Client: How does a small protein cover a greasy helical surface bordered by positive charges? That is the problem at this site on a gammaproteobacterial helicase, where leucines, methionines and aromatic rings lie among lysines and arginines.

The target, possibly a single domain of the enzyme: MKFKLLLWALGFMMKRASRKNPTFQKTLEGQDLTFQLSSKDGVARHYIVKGKQVYPVAGTTTEPTFELSFSSATKGFEILTAKNTQEAFMRGVQEQNIVATGDLSKVMWFQTMTRAMKG

The starting minibinder, 73 residues long: MKKKLKELKFYLTFMKIYEILYKAFEEYIEENGYDEDDDELFAPEIGMKILERAIKKYGSNSFDELYDAVEAA

Predicted complex (target, then binder):
């Protein structure tokens, strides 16, 4: 349940940020993409970004712009709830607990977007 | 220093909201006999019912109000 609930809650956090956080709103300008967050043990959610809004969708999509696949739901939860998410993301990639696929330039956008959500 | 304080405030706010939601899901699961891994809990009808219950229990009327209340506490 932990990681499923986290991905569900993250959708509401991003939707709020799109309404209330000017720094986050700036990161959405000009973006038209779908990203997927998943774990190898079967948890998945994807997020449609267009029109400066975020639309969370349960489950997987076949053609996300990019996907971040966590080695397990436990690791996904730990990385996404870390105090320093940029550091946790980098370590996750280095330790092969995150595998990024698709348009990797948009993975950099994801890091910018998540950093903006904190401000 | 300012940036670190904002990041800490966000982290604490997010973790508290997550805790509130987690407790609301646990209560609903126990009351209704669901499996805690049942994807139906996150279907629009059920998930929104649980969310609305948690928001009202905390004295708010929307997710944004809940967020603001937790952040201010």
């Amino acid at each position: 349940m932990k990681f499923k609930l986290l991905l569900w809650a993250l959708g509401f956090m991003m939707k709020r940020a799109s309404r209330k956080n000017p720094t986050f709103q700036k990161t959405l300008e000009g973006q038209d993409l779908t990203f997927q967050l998943s774990s190898k043990d079967g948890v998945a959610r994807h997020y449609i970004v267009k029109g400066k809004q975020v639309y969370p969708v349960a489950g997987t999509t076949t053609e996300p712009t990019f996907e971040l696949s966590f080695s397990s739901a436990t690791k996904g939860f730990e990385i996404l709830t870390a105090k320093n998410t940029q550091e946790a993301f980098m370590r996750g990639v280095q330790e092969q607990n995150i595998v990024a696929t698709g348009d990797l330039s948009k993975v950099m956008w994801f890091q910018t977007m998540t950093r903006a959500m904190k401000g | 220093m300012k940036k670190k304080l904002k990041e800490l405030k966000f982290y604490l706010t997010f973790m508290k909201i997550y805790e509130i939601l987690y407790k609301a899901f646990e209560e609903y699961i126990e009351e209704n006999g669901y499996d805690e891994d049942d994807d139906e809990l996150f279907a629009p009808e059920i998930g929104m019912k649980i969310l609305e219950r948690a928001i009202k229990k905390y004295g708010s009327n929307s997710f944004d109000e809940l967020y603001d209340a937790v952040e201010a506490a």

Consultant: The binder meets that surface with three helices and a loop. Every structure and outcome we discuss is computed, and none has been tested at the bench. Each candidate is built on the best design so far, the incumbent, and compared with it. Mutations always belong to the binder.

Client: Take Y11->H/E26->L/A43->G. In helix 1, Y11 rests against target A82 and K83, and E26 grazes target M1. Loop residue A43 has no lasting contact.

Consultant: The set is predicted to be neutral, so the starting design remains the incumbent. H11 keeps only target K83, L26 replaces binder I29 against target M1, and the backbone of binder F42 gains a hydrogen bond to target R45. Small gains and losses may cancel.

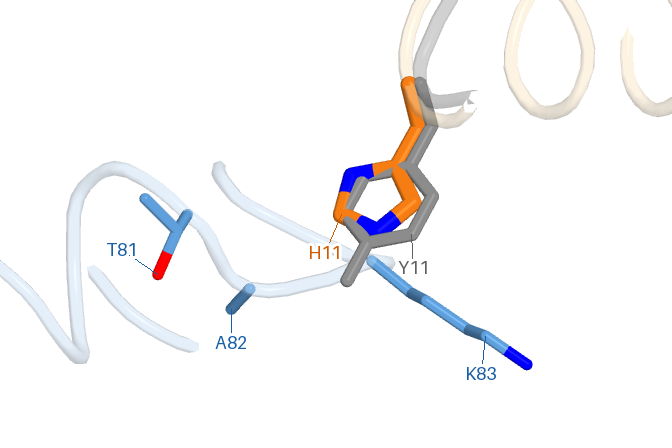
Y11->H beside target T81, A82 and K83, with the old side chain gray, the new one orange and target residues blue. Throughout, dashed lines are the polar contacts of just the one model drawn; the discussion ignores those that don't recur across predictions.

Client: What about Y18->T/D64->Q/Y67->A? Y18, in helix 1, hydrogen-bonds to the target K2 backbone and nestles among K2, L5, L6 and F77. In helix 3, D64 touches target R16 and pairs with R19, while Y67 covers target M13 and R16.

Consultant: It ranks far worse, and no reliable binding arrangement emerges. Removing two large rings and a charge probably weakens both ends of the interface, though the blame cannot be divided.

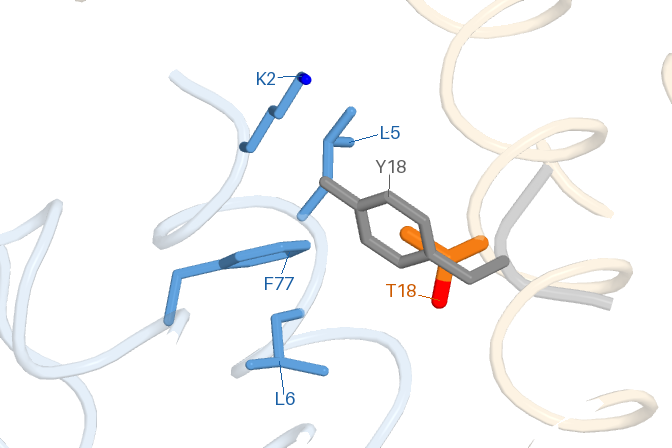
Y18->T with target K2, L5, L6 and F77.

Client: And E26->Y/F42->L/F63->I? E26 is peripheral, loop residue F42 contacts target K4, L5 and W8, and F63 in helix 3 contacts target F12, M13 and R16.

Consultant: This is predicted to be strongly deleterious. Y26 reaches target M1 and L42 keeps the old partners, but I63 merely brushes target R19. Losing the ring's packing at 63 is a plausible cause, though it is not isolated.

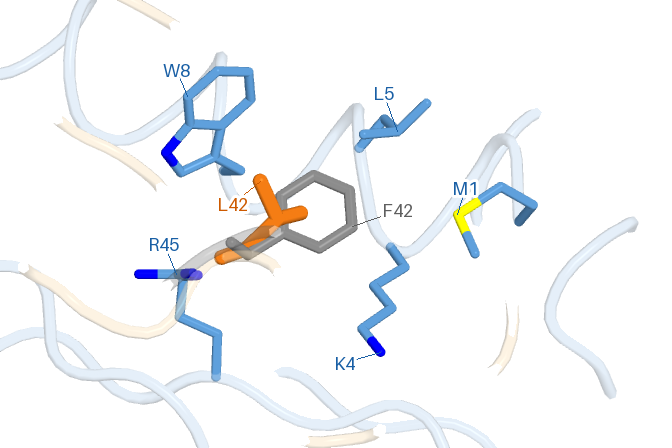
F42->L with target M1, K4, L5, W8 and R45.

Client: How does K6->E/Y18->W/Y67->F fare? K6, in helix 1, skims target K118 and G119. Y18 bonds to the target K2 backbone, and Y67 lies over target M13 and R16.

Consultant: It ranks far worse. All three positions keep their neighbors, but W18 loses the hydrogen bond. Tryptophan presumably cannot place a donor where the tyrosine hydroxyl sits, although the hydroxyl missing from F67 could matter too.

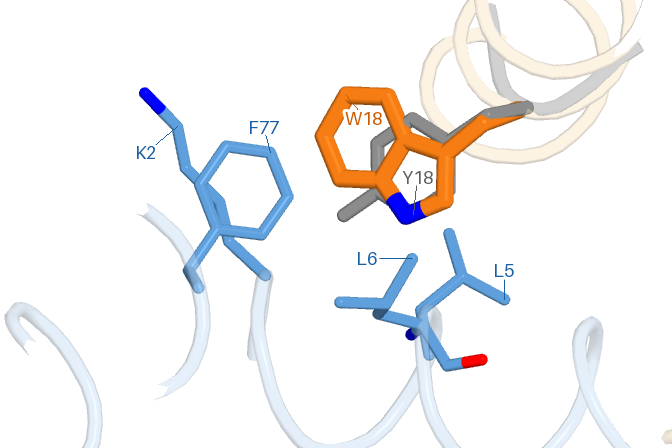
Y18->W with target K2, L5, L6 and F77.

Client: Consider Y22->D/E26->D/G47->I. Y22, in helix 1, leans on target M1 and L5, E26 grazes that methionine, and G47 in helix 2 just reaches target W8.

Consultant: The candidate is predicted to bind much more weakly, and its placement is uncertain. A carboxylate likely suits that nonpolar patch poorly, and isoleucine may crowd the space glycine leaves.

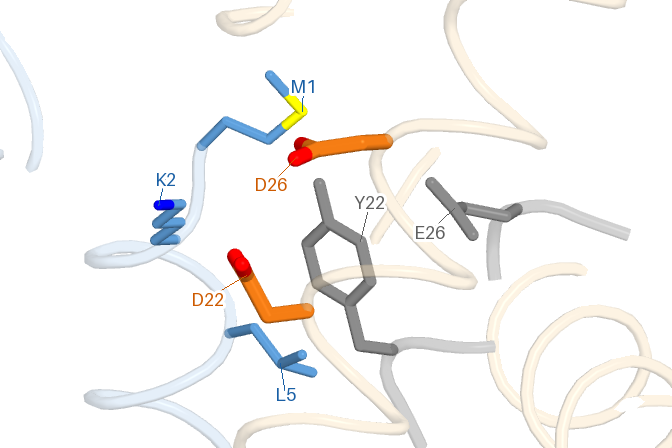
Y22->D/E26->D with target M1, K2 and L5.

Client: What of E7->Q/L21->D/E26->Q, all in helix 1? E7 touches target K118, L21 meets target L5, and E26 sits at the edge.

Consultant: It ranks far worse, with no trustworthy complex to inspect. I suspect D21, since burying a charge in place of leucine means stripping away its water, but the two glutamines may contribute.

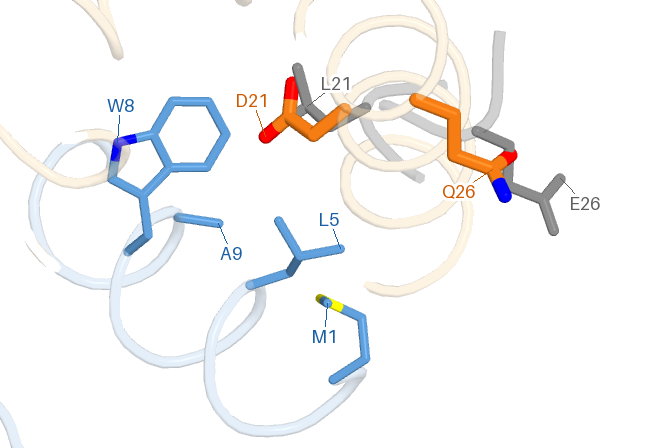
L21->D/E26->Q with target M1, L5, W8 and A9.

Client: Then Y22->R/Y67->R/D68->F? Y22 covers target M1 and L5, Y67 covers target M13 and R16, and D68 in helix 3 forms a salt bridge with that arginine.

Consultant: These are predicted to be strongly deleterious, leaving no dependable docking geometry. Adding arginines and removing an acid probably creates repulsion at this basic site, besides sacrificing tyrosine packing.

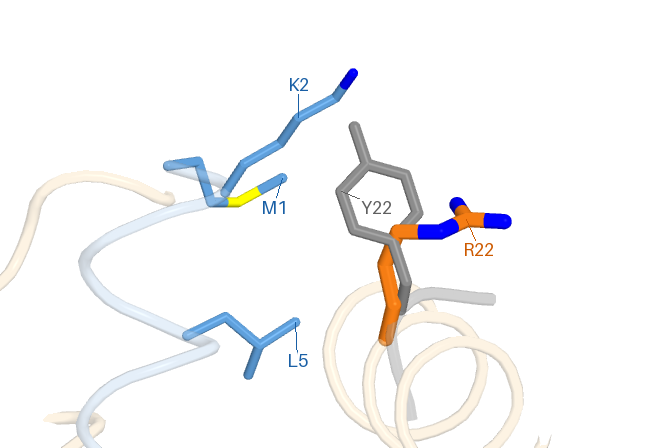
Y22->R with target M1, K2 and L5.

Client: What happens with I17->L/E26->M/G47->W? The originals, in helices 1 and 2, only graze target M13, M1 and W8, respectively.

Consultant: The candidate ranks far worse. L17 settles against target M13, and W47 against target K4, L5 and W8. However, binder L21 and F25 both lose target L5, and F25 also loses target W8. The bulky indole seems to displace existing packing.

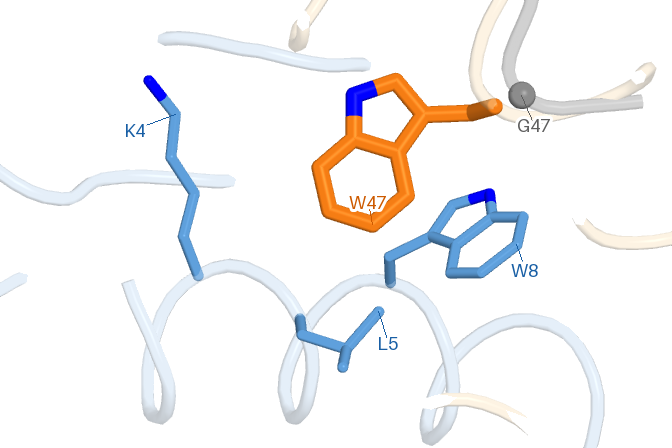
G47->W with target K4, L5 and W8.

Client: And Y18->R/D37->N/Y67->F? Y18 sits among target K2, L5, L6 and F77, loop residue D37 hydrogen-bonds with target M1 and K4, and Y67 contacts target M13 and R16.

Consultant: It is predicted to bind much more weakly. F67 keeps its partners, but R18 retains only target F77, and N37 loses its hydrogen bonds. Binder Y22 now bonds to the target K2 backbone, apparently too little to restore the hold on the target's N-terminus.

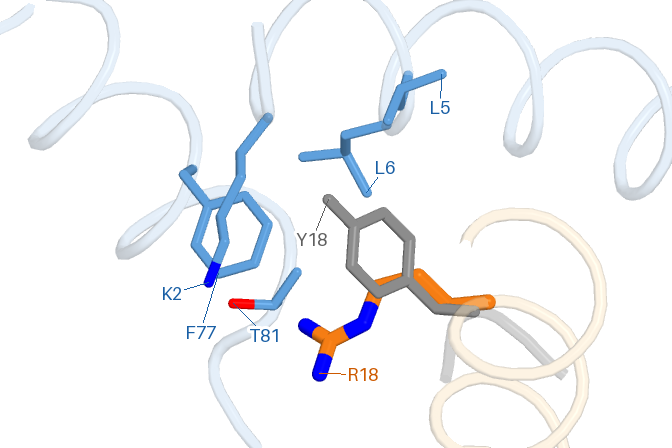
Y18->R with target K2, L5, L6, F77 and T81.

Client: How about E40->R/I55->L/N61->K? I55 is in helix 2 and the others are in loops, none in steady contact with the target.

Consultant: This ranks better and becomes the incumbent. The new residues also lack steady contacts, so no direct interaction explains it. Elsewhere, binder L21 shifts from target L5 to A9, binder F42 gains target M1, and binder I50 gains target W8, while binder Y22 and F25 lose some packing. The fold may be adjusting subtly.

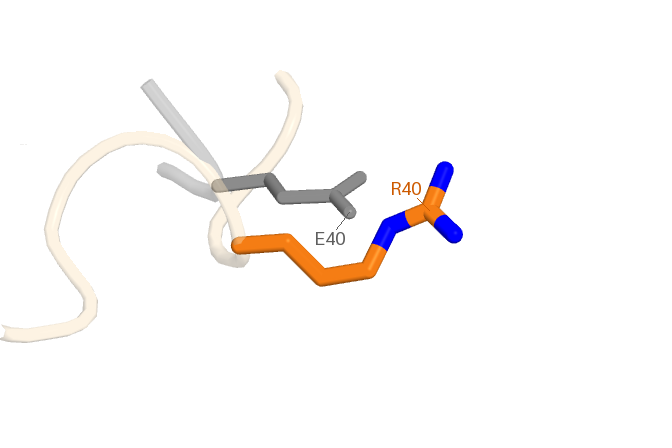
E40->R, with no target residue near enough to show.

Client: From that incumbent, what does Y18->Q/I50->W/D64->Q do? Y18 bonds to target K2 and touches L5, L6 and F77. I50, in helix 2, meets target W8, and D64 pairs with target R19.

Consultant: It is predicted to be strongly deleterious. Q18 keeps only target L6, and Q64 touches target R16 and K20 without a salt bridge. W50 spans target L5 and W8, which probably cannot offset those losses.

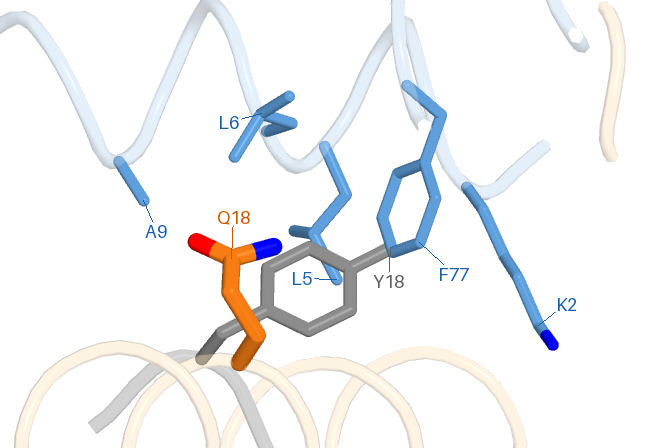
Y18->Q with target K2, L5, L6, A9 and F77.

Client: Take F10->N/F14->V/I17->L, in helix 1. F10 contacts target M13, M117 and K118, F14 contacts target L6 and M13, and I17 skims target M13.

Consultant: It ranks worse. N10 retains only target K118, and V14 only target M13. L17 now presses on that methionine too, but the smaller side chains likely leave part of the hydrophobic surface uncovered.

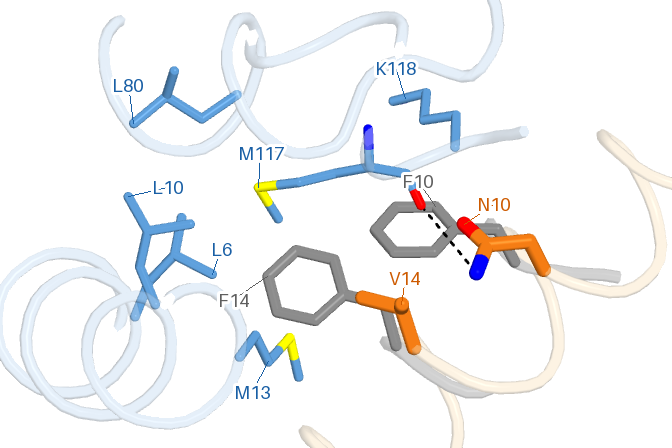
F10->N/F14->V with target L6, L10, M13, L80, M117 and K118.

Client: What about L51->Y/D64->S/Y67->P? L51, in helix 2, touches target F12, while D64 and Y67 together engage target M13, R16 and R19.

Consultant: The candidate is predicted to bind much more weakly and cannot be placed with confidence. Proline may distort helix 3, serine cannot form a salt bridge, and tyrosine may be too large at 51.

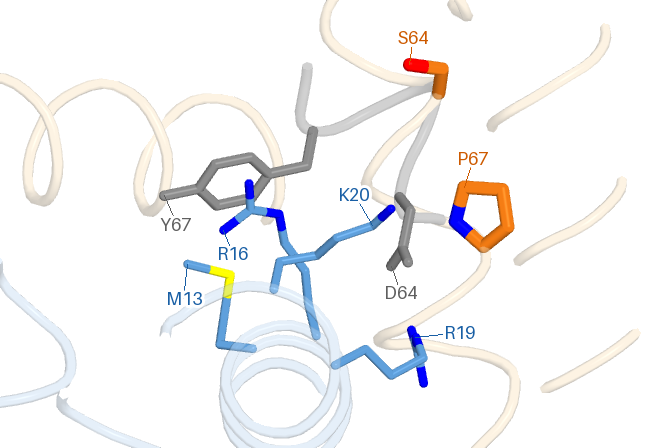
D64->S/Y67->P, overlaid on the incumbent's pose, with target M13, R16, R19 and K20.

Client: And K6->M/L8->N/Y67->L? K6 brushes target K118 and G119, nearby L8 has no stable target partner, and Y67 lies against target M13 and R16.

Consultant: It ranks far worse. L67 keeps both partners, but binder F63 loses target M13, and binder Y11 loses the hydrogen bond it makes to the target T81 backbone in the incumbent. Leucine may replace a flat ring poorly, or N8 may destabilize helix 1. The contacts don't settle it.

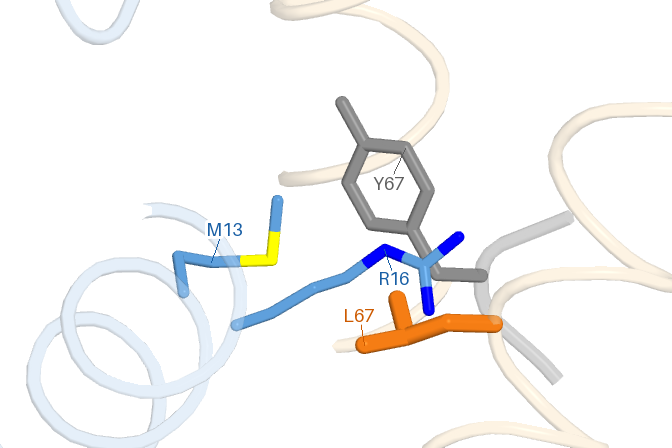
Y67->L with target M13 and R16.

Client: Consider Y11->H/F25->V/E30->K, in helix 1. Y11 bonds to target T81 and touches A82 and K83, F25 meets target M1 and L5, and E30 has no regular contact.

Consultant: The set is predicted to be beneficial and gives a new incumbent. H11 keeps only target K83, while V25 adds target W8. Binder F14 gains target A9, and binder Y22 and D37 regain packing and a hydrogen bond, respectively, at target M1. Since Y11->H also appears in a neutral candidate, a closer fit around the smaller valine is an appealing explanation, though unproven.

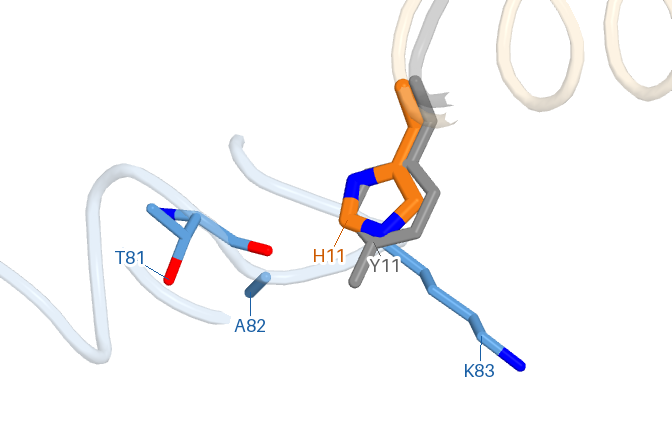
Y11->H with target T81, A82 and K83.

Client: How does F14->M/Y22->K/V25->F compare? F14 touches target L6, A9 and M13. Y22 and V25 share target M1 and L5, and V25 also reaches target W8.

Consultant: It ranks worse. M14 contacts target M13 and T81, K22 loses target M1, and F25 loses target W8. Binder D37 and F42 also lose their hydrogen bonds to the target, suggesting that altered helix packing unsettles the loop.

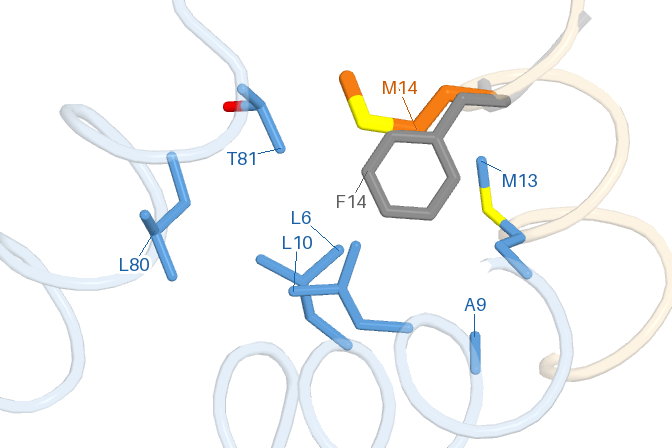
F14->M with target L6, A9, L10, M13, L80 and T81.

Client: Which design comes out best overall?

Consultant: The one carrying Y11->H/F25->V/E30->K/E40->R/I55->L/N61->K. It ranks far better than the start, and its interface is predicted with confidence.

Its sequence: MKKKLKELKFHLTFMKIYEILYKAVEEYIKENGYDEDDDRLFAPEIGMKILERALKKYGSKSFDELYDAVEAA

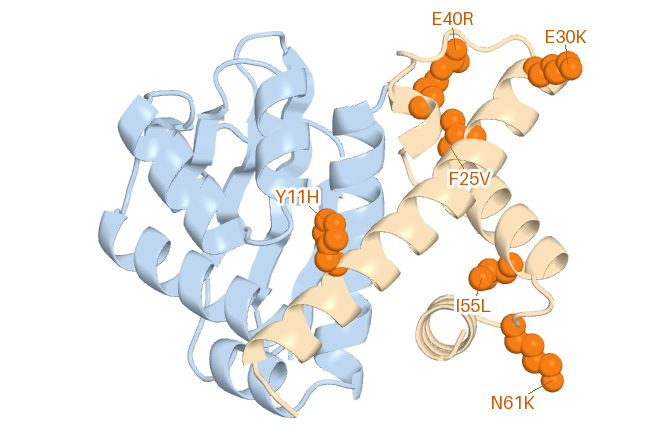
The final complex, with the target pale blue, the binder pale orange and side chains that differ from the start as orange spheres.

Client: So what does this target want from a binder?

Consultant: The predictions favor a hydrophobic face edged with acids, although grouped mutations leave each position's role an inference. On binder helix 1, they favor phenylalanines at 10 and 14 around target M13, and tyrosine at 18 for both packing and a bond to the target K2 backbone. Binder L21, Y22 and a compact V25 cover the start of the target's first helix, helped by binder F42. Binder M48, I50 and L51 supply nonpolar chains for target W8 and F12, while binder F63 and Y67 lay rings over target M13 and R16.

At the rim, the favored design keeps binder D37 for hydrogen bonding, and D39, D64 and D68 opposite target K4, R19 and R16, respectively. The predictions argue against charges at binder 18, 21, 22 or 67, bulk at 47, and shrinking the rings at 10, 14, 18, 63 or 67.